# Designing a minibinder against a cricket accessory gland protein

Our target is an accessory gland protein from Gryllus longicercus.

Target sequence: MLVPMRGGCAPRALTGGVWAADRAEAVGEGYRRRCDSQMEARARIMEVMEAHGTLAYGLPYYDCDLDGSFGPVQDADNGARFCARKNNTMIKGYMDADGTDMNCNCARDEDREKPQKVCLGNGNYNPKQKDGEDPFCVDQDGYFTKKVNSDNSCTS

Starting binder: QTREEFVQRMQQEHREFLEENSQVPPDAAAADPDGDGDGYVNQEEYDQFMEQLEEEFRQFEEEQQ

A model of the two together, with the target as the first chain:
Amino acid sequence: MLVPMRGGCAPRALTGGVWAADRAEAVGEGYRRRCDSQMEARARIMEVMEAHGTLAYGLPYYDCDLDGSFGPVQDADNGARFCARKNNTMIKGYMDADGTDMNCNCARDEDREKPQKVCLGNGNYNPKQKDGEDPFCVDQDGYFTKKVNSDNSCTS
Amino acid sequence: QTREEFVQRMQQEHREFLEENSQVPPDAAAADPDGDGDGYVNQEEYDQFMEQLEEEFRQFEEEQQ
Repeated sequence: MLVPMRGGCAPRALTGGVWAADRAEAVGEGYRRRCDSQMEARARIMEVMEAHGTLAYGLPYYDCDLDGSFGPVQDADNGARFCARKNNTMIKGYMDADGTDMNCNCARDEDREKPQKVCLGNGNYNPKQKDGEDPFCVDQDGYFTKKVNSDNSCTS
Repeated sequence: QTREEFVQRMQQEHREFLEENSQVPPDAAAADPDGDGDGYVNQEEYDQFMEQLEEEFRQFEEEQQ
């Protein structure tokens, strides 16, 4: 009986042949998410190329989250980076040619839940946010850090 | 015809397989709070497809010799 949890080289088994394992057929068991699948295909194609002495080229790269879905920051064809949903569709309006320190946490939160968020052009949280009329400061991931300064800024 | 064209076709076939065979089980929709419907692929069907795809690519590479 094989445990079905393998990247790349796993034997093909839907279940382990154990009824208790079949009861754990909740989401994810015996299934694979799309970003992980894309990256596995890339790796397998590269292995075939290497086995024949061919340099790997022209294969797309996707940045995957830990759960196997597409990550929040992806590369555009022109070399810029953009904010993406978990299904790799673009969240319009968020792009950064350099992509340094880009995390897109604000863009994704704004897209999903429609809270009043203020995002930077790269999809990160603006340090200064508002809850109704009350301004406050956040870090790059959107977590509260402090009340605004007396001059209404969030600088330290 | 070319290796680059063959690889691009394989990538397109893989993408089409994922698009045609992805599903969102009811339990996944309930357990996934973002609910964006990114889909899942059955692992056995995926492995079977990938074995066929790799075999086609290996045969192509051998013919290039």

Every structure and binding effect we discuss is a computed prediction, and none comes from an experiment.

## Trial 1: Y40F and E61I

Following Y40F and E61I, predicted binding to the target is reduced. In the starting design, our baseline, the binder's loop residue Tyr40 lies against target Val27, Tyr31 and Arg33, while Glu61 in its second helix rests on target His52. The mutations remove a hydroxyl and a negative charge. The variant cannot be placed reliably on the target, so we cannot tell which loss matters.

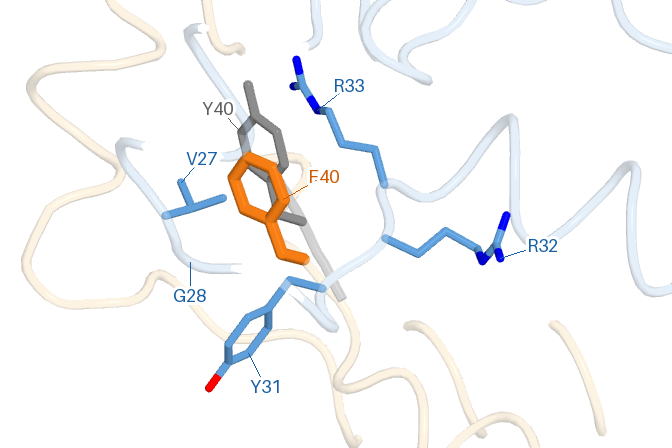
Y40F near target Val27, Tyr31, Arg32 and Arg33, with the old side chain in gray, the new one in orange and target residues in blue. Each close-up shows one of several predicted models, with close polar atoms joined by dashes; a bond that most other predictions lack is treated as absent in the text.

## Trial 2: E19R, D27G and Q43V

The predicted affinity conferred by E19R, D27G and Q43V exceeds that of the baseline, and we carry all three forward. At the start of the binder's second helix, Val43 keeps the backbone hydrogen bond that Gln43 makes with target Gly30, and extends its contact to Tyr31 and Arg32. A compact, nonpolar side chain may sit more snugly along this target loop.

Binder positions 19 and 27 only graze the target, before and after. Elsewhere, binder Gln11 gains a hydrogen bond to the backbone of target Gly58, and binder Asp34 a salt bridge to target Arg112. We cannot credit any one mutation.

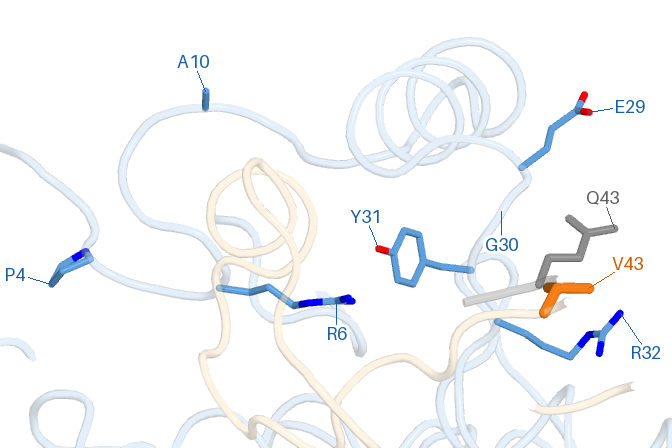
Q43V beside target Glu29, Gly30, Tyr31 and Arg32.

## Trial 3: R3V, Y40F and D47S

The R3V, Y40F and D47S variant loses predicted affinity. Binder Val3 still touches target Thr54, and Phe40 keeps the tyrosine's neighbours. Ser47, however, gives up the salt bridge from binder Asp47 to target Arg44, and binder Glu54 loses its close fit against Arg44 and Val48. A weaker hold on that arginine is a plausible cause, though it is not isolated here.

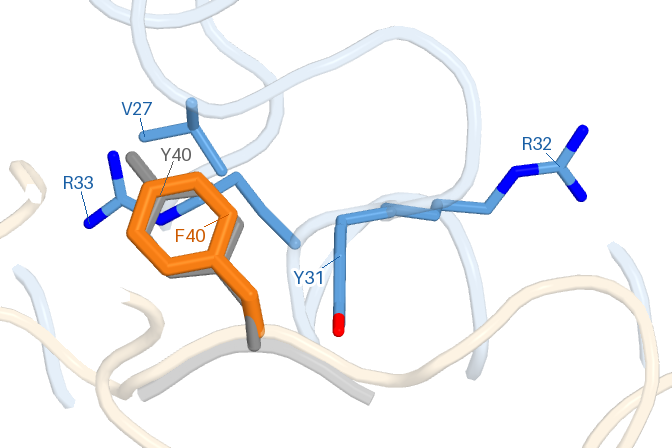
Y40F among target Val27, Tyr31, Arg32 and Arg33.

## Trial 4: L18V

Following L18V, predicted binding is sharply reduced. Leu18, in the binder's first helix, nestles against target Arg34, Ser37 and Gln38. With valine, no dependable binding arrangement emerges. Valine is shorter and branches right next to the backbone, so we might suspect either its reach or its shape.

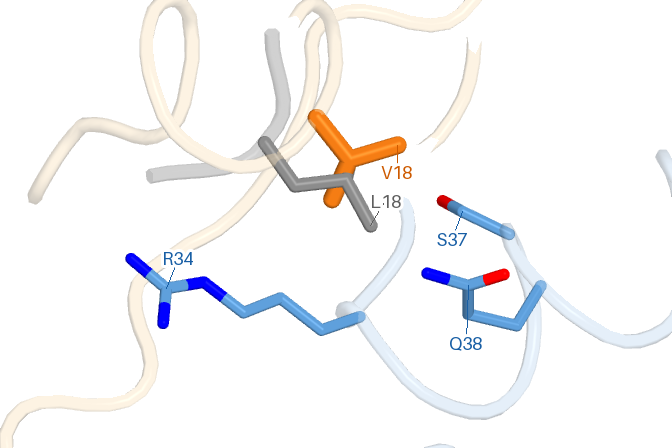
L18V beside target Arg34, Ser37 and Gln38.

## Trial 5: D38P, D47A and E54Y

The predicted affinity conferred by D38P, D47A and E54Y trails the baseline's by a wide margin, and the variant's placement is uncertain. Look at the charges we give up. The binder's loop residue Asp38 forms a salt bridge with target Arg33, while Asp47 and Glu54 in the second helix both pair with target Arg44. All three replacements are neutral, which probably suits this arginine-rich surface poorly.

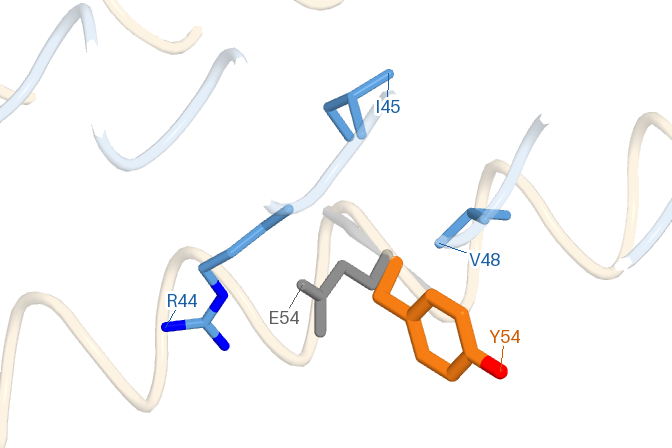
E54Y near target Arg44, Ile45 and Val48, with the variant laid onto the earlier design's pose.

## Trial 6: Q11N, D38P and N42Y

The Q11N, D38P and N42Y variant loses much of its predicted affinity, and the model finds no convincing fit. In the baseline, binder Gln11 reaches the backbone of target Gly58, and asparagine may be too short for that. Binder Asp38 pairs with target Arg33 and hydrogen-bonds through its backbone to Arg34, whereas proline has neither a charge nor an amide hydrogen. Tyr42 adds bulk where binder Asn42 only brushes target Gly30 and Tyr31. Any of these could contribute.

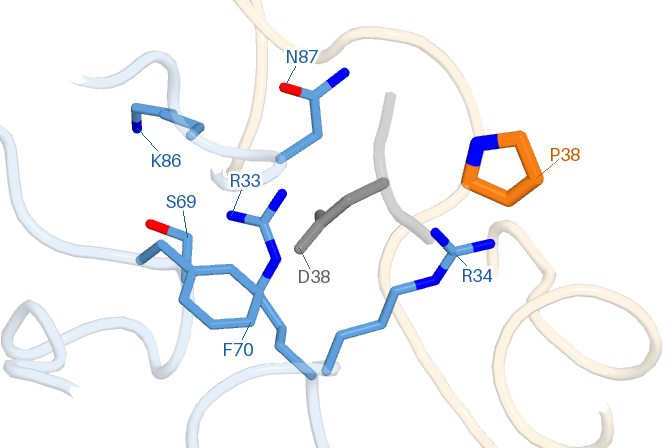
D38P near target Arg33, Arg34, Lys86 and Asn87, with the variant laid onto the earlier design's pose.

## Trial 7: L18I

Following L18I, predicted binding falls steeply, again without a trustworthy complex. Isoleucine matches leucine in size and is similarly hydrophobic, but it branches near the backbone, as valine does. This suggests that the surface formed by target Arg34, Ser37 and Gln38 is sensitive to the shape of binder residue 18.

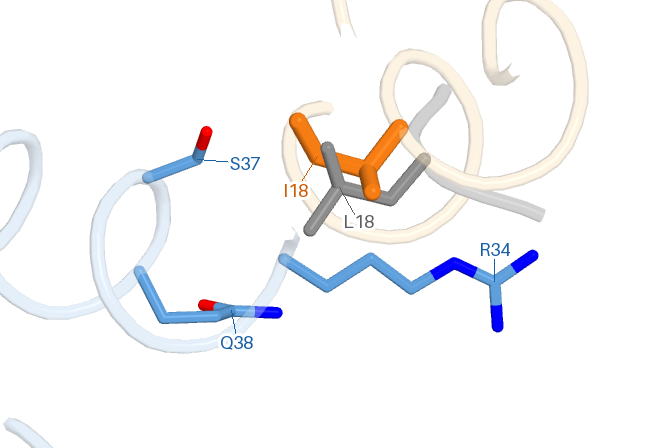
L18I beside target Arg34, Ser37 and Gln38.

## Trial 8: L18S

The predicted affinity conferred by L18S falls far short of the baseline's, and the binder's position is again unresolved. Serine is small and polar, with little surface to offer target Arg34, Ser37 and Gln38. Taking the three substitutions together, we infer that this site needs both leucine's bulk and its particular shape.

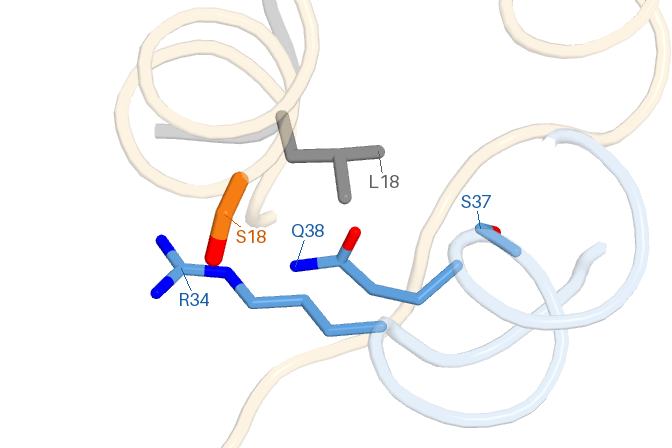
L18S near target Arg34, Ser37 and Gln38, with the variant laid onto the earlier design's pose.

## Trial 9: Q11N and E54H

The Q11N and E54H variant suffers a large loss of predicted affinity, with no reliable structure to inspect. It shortens the binder side chain that hydrogen-bonds to target Gly58. It also swaps the glutamate that pairs with target Arg44 and touches Val48 for a mostly neutral ring. Either could be costly, and we cannot separate them.

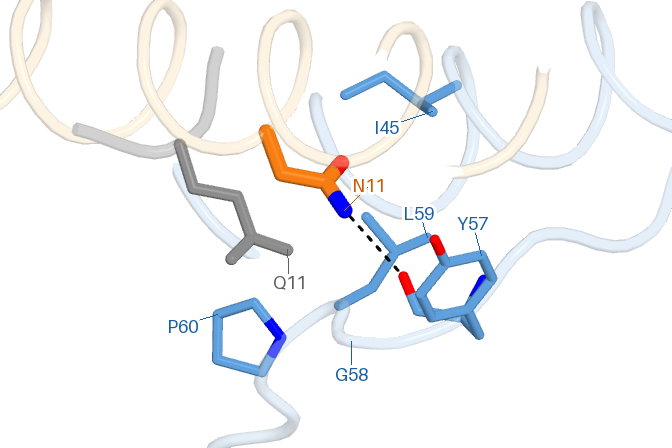
Q11N near target Ile45, Gly58, Leu59 and Pro60.

## Trial 10: Y40D

Following Y40D, predicted binding is reduced. You might expect an acid to do well here, and binder Asp40 does form a salt bridge with target Arg33, while touching Tyr31 and Arg32. But the tyrosine's contact with target Val27 disappears. Binder Met10 also leaves target Ile45, and the hydrogen bonds to target Gly58 and Arg34 are lost. The added charge apparently cannot make up for the broad aromatic ring.

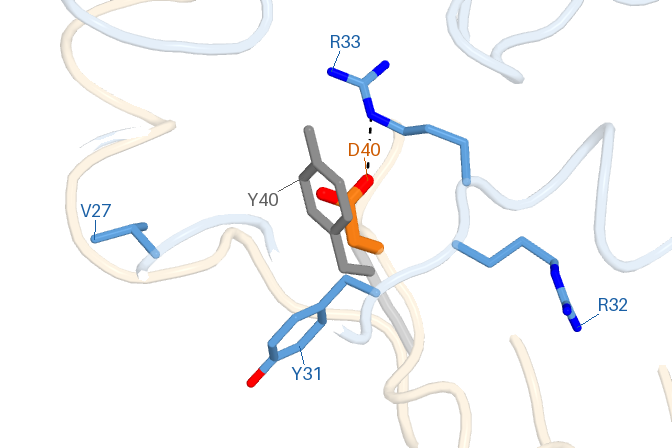
Y40D among target Val27, Tyr31, Arg32 and Arg33.

## Trial 11: E4Q and R15D

The predicted affinity conferred by E4Q and R15D far exceeds that of the baseline, and we carry both forward. In the binder's first helix, Arg15 has no lasting partner, whereas Asp15 hydrogen-bonds to target Gln38. Binder Gln11 switches its hydrogen bond from target Gly58 to that same glutamine, and binder Tyr40 and Val41 settle against target Arg32.

Position 4 goes from skimming target Tyr57 to making no consistent contact. The new bond, and a charge reversal near a basic surface, make R15D the likelier explanation, but we have only seen the pair together.

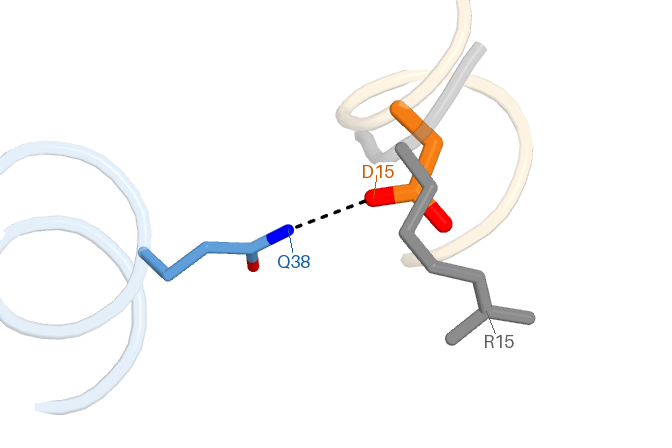
R15D beside target Gln38.

## Trial 12: V7A and E54D

The V7A and E54D variant loses a great deal of predicted affinity. Binder Val7 only grazes target Met49 and Leu59, while Ala7 sits against Met49, and binder Gln4 picks up contacts with target Ala56 and Tyr57. Binder Asp54 keeps the salt bridge to target Arg44 but no longer lies along it, so glutamate's length may matter as well as its charge. Binder Tyr46 also loses its contact with target Glu40 and its hydrogen bond to Ala41. The blame could lie with either mutation.

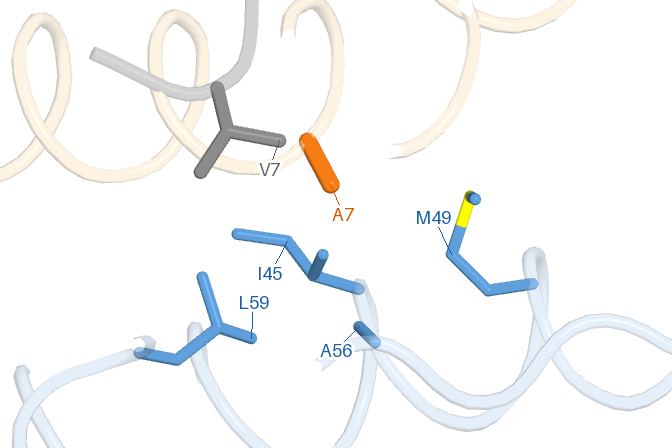
V7A near target Ile45, Met49, Ala56 and Leu59.

## Trial 13: H14M and M50I

Following H14M and M50I, predicted binding is greatly reduced. Yet binder residue 14 still touches target Gln38 and Ala41, and residue 50 still touches Ala41 and Arg44. Elsewhere, some contacts form, while the hydrogen bonds from binder Gln11 to target Gln38 and from binder Asp38 to target Arg34 vanish. The new shapes may seat the helices differently, but the contacts do not really explain so large a drop.

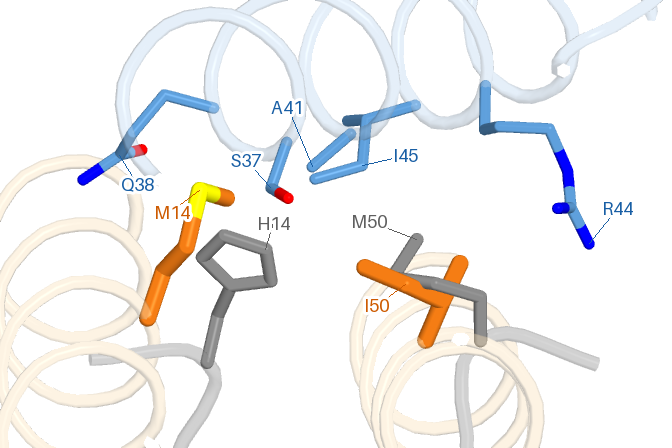
H14M and M50I around target Ser37, Gln38, Ala41, Arg44 and Ile45.

## Trial 14: Y46M

The predicted affinity conferred by Y46M lies far below the baseline's. Tyr46, in the binder's second helix, rests on target Ser37 and Glu40 and hydrogen-bonds to the backbone of Ser37 and Ala41. Methionine keeps those resting contacts but has no hydroxyl, and the hydrogen bonds go. Binder Phe57 also slips off target Ile45. This single mutation suggests that the tyrosine is an anchor that hydrophobic contact alone cannot replace.

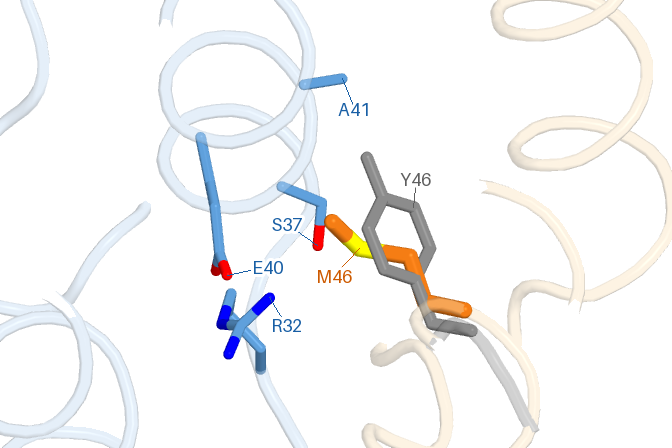
Y46M near target Arg32, Ser37, Glu40 and Ala41.

## Trial 15: D38E and Y46L

The D38E and Y46L variant loses predicted affinity heavily. Binder Glu38 preserves the salt bridge to target Arg33, though the backbone hydrogen bond to Arg34 is gone. Binder Leu46 touches only target Ser37 and, like methionine, lacks the tyrosine's hydrogen bonds. That fits our anchor idea, although D38E may add a cost of its own.

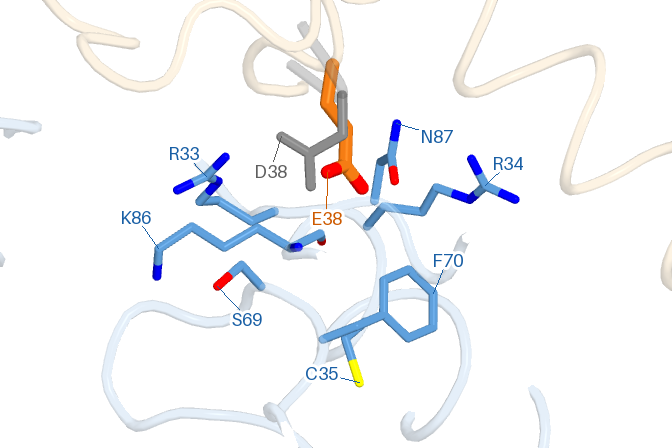
D38E near target Arg33, Arg34, Lys86 and Asn87.

## Trial 16: N42R

Following N42R, predicted binding is essentially unaltered, so we keep Asn42. That binder loop residue only brushes target Gly30 and Tyr31, whereas arginine lies against Tyr31 and hydrogen-bonds to it. Why is there no benefit? Perhaps restraining a long, positive side chain near a basic surface costs about as much as the new contact provides.

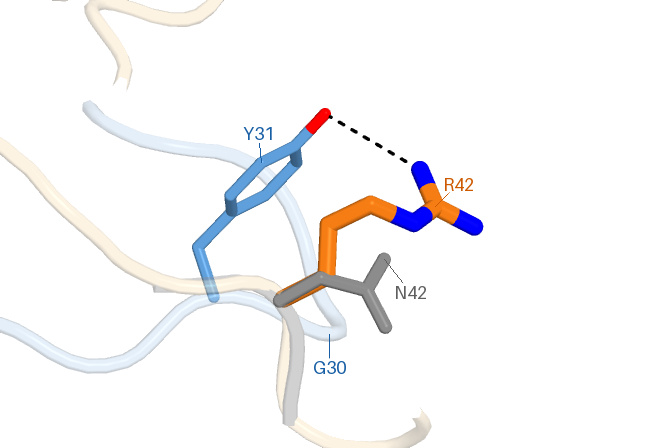
N42R beside target Gly30 and Tyr31.

## Trial 17: Q11Y

The predicted affinity conferred by Q11Y exceeds that of the baseline, and we keep the mutation. Binder residue 11 gives up its hydrogen bond to target Gln38 and instead lays its ring against target Ile45 and Pro60. Binder His14 gains contact with target Ser37, while binder Asp38 loses its backbone bond to target Arg34. Covering a nonpolar patch seems to be worth more than the lost bonds.

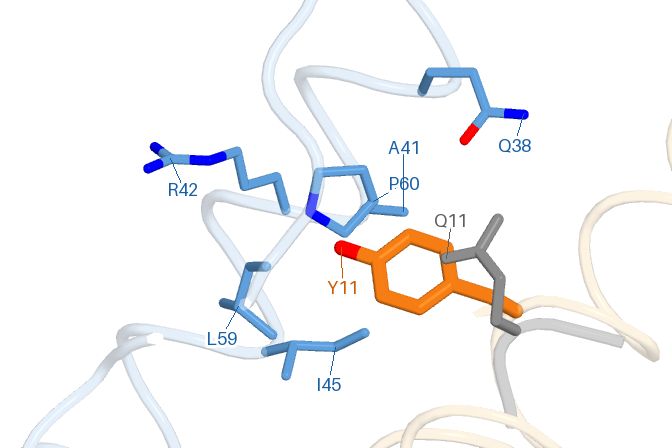
Q11Y among target Gln38, Ala41, Ile45, Leu59 and Pro60.

## The resulting design and its lessons

Our best design carries E4Q, Q11Y, R15D, E19R, D27G and Q43V. Its interface is modelled with confidence, and it is predicted to bind far better than the starting design.

Final binder: QTRQEFVQRMYQEHDEFLRENSQVPPGAAAADPDGDGDGYVNVEEYDQFMEQLEEEFRQFEEEQQ

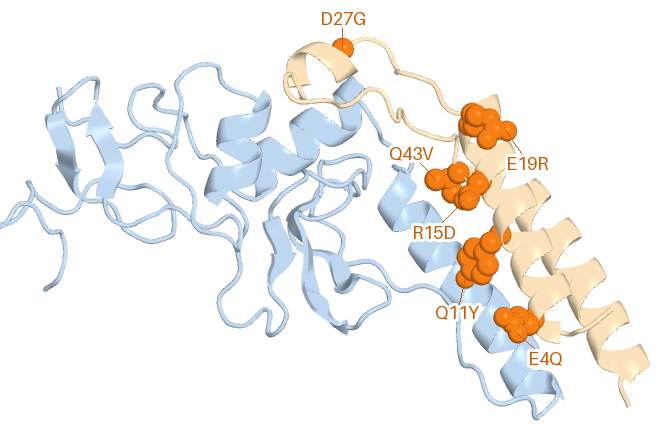
The whole final complex, with the target in pale blue, the binder in pale orange and side chains that differ from the start as orange spheres.

So what does this target want? Along its helix from Ser37 to Ala41, the predictions favor leucine at binder position 18 and tyrosine at 46, where its hydroxyl can reach the target's backbone. They also favor keeping binder His14 and Met50, with Asp15 as a partner for target Gln38. The nonpolar patch of target Ile45, Val48, Met49 and Pro60 suits binder Met10, Tyr11 and Phe57.

At the target loop from Gly30 to Arg33, the favored designs have binder Tyr40, along with backbone hydrogen bonds from Val41 and Val43. They also meet basic residues with acids: binder Asp47 and Glu54 face target Arg44, and the binder's loop aspartates lie by target Arg33, Lys86 and Arg112. The evidence for these acids comes from contacts and combined mutations, so it is less direct.

The predictions argue against shrinking or reshaping binder Leu18, replacing Tyr46 with a purely hydrophobic side chain, stripping away those acids, or trading the ring of Tyr40 for a charge. Above all, they favor side chains that fit the local shape, since an extra salt bridge or hydrogen bond does not by itself ensure a gain.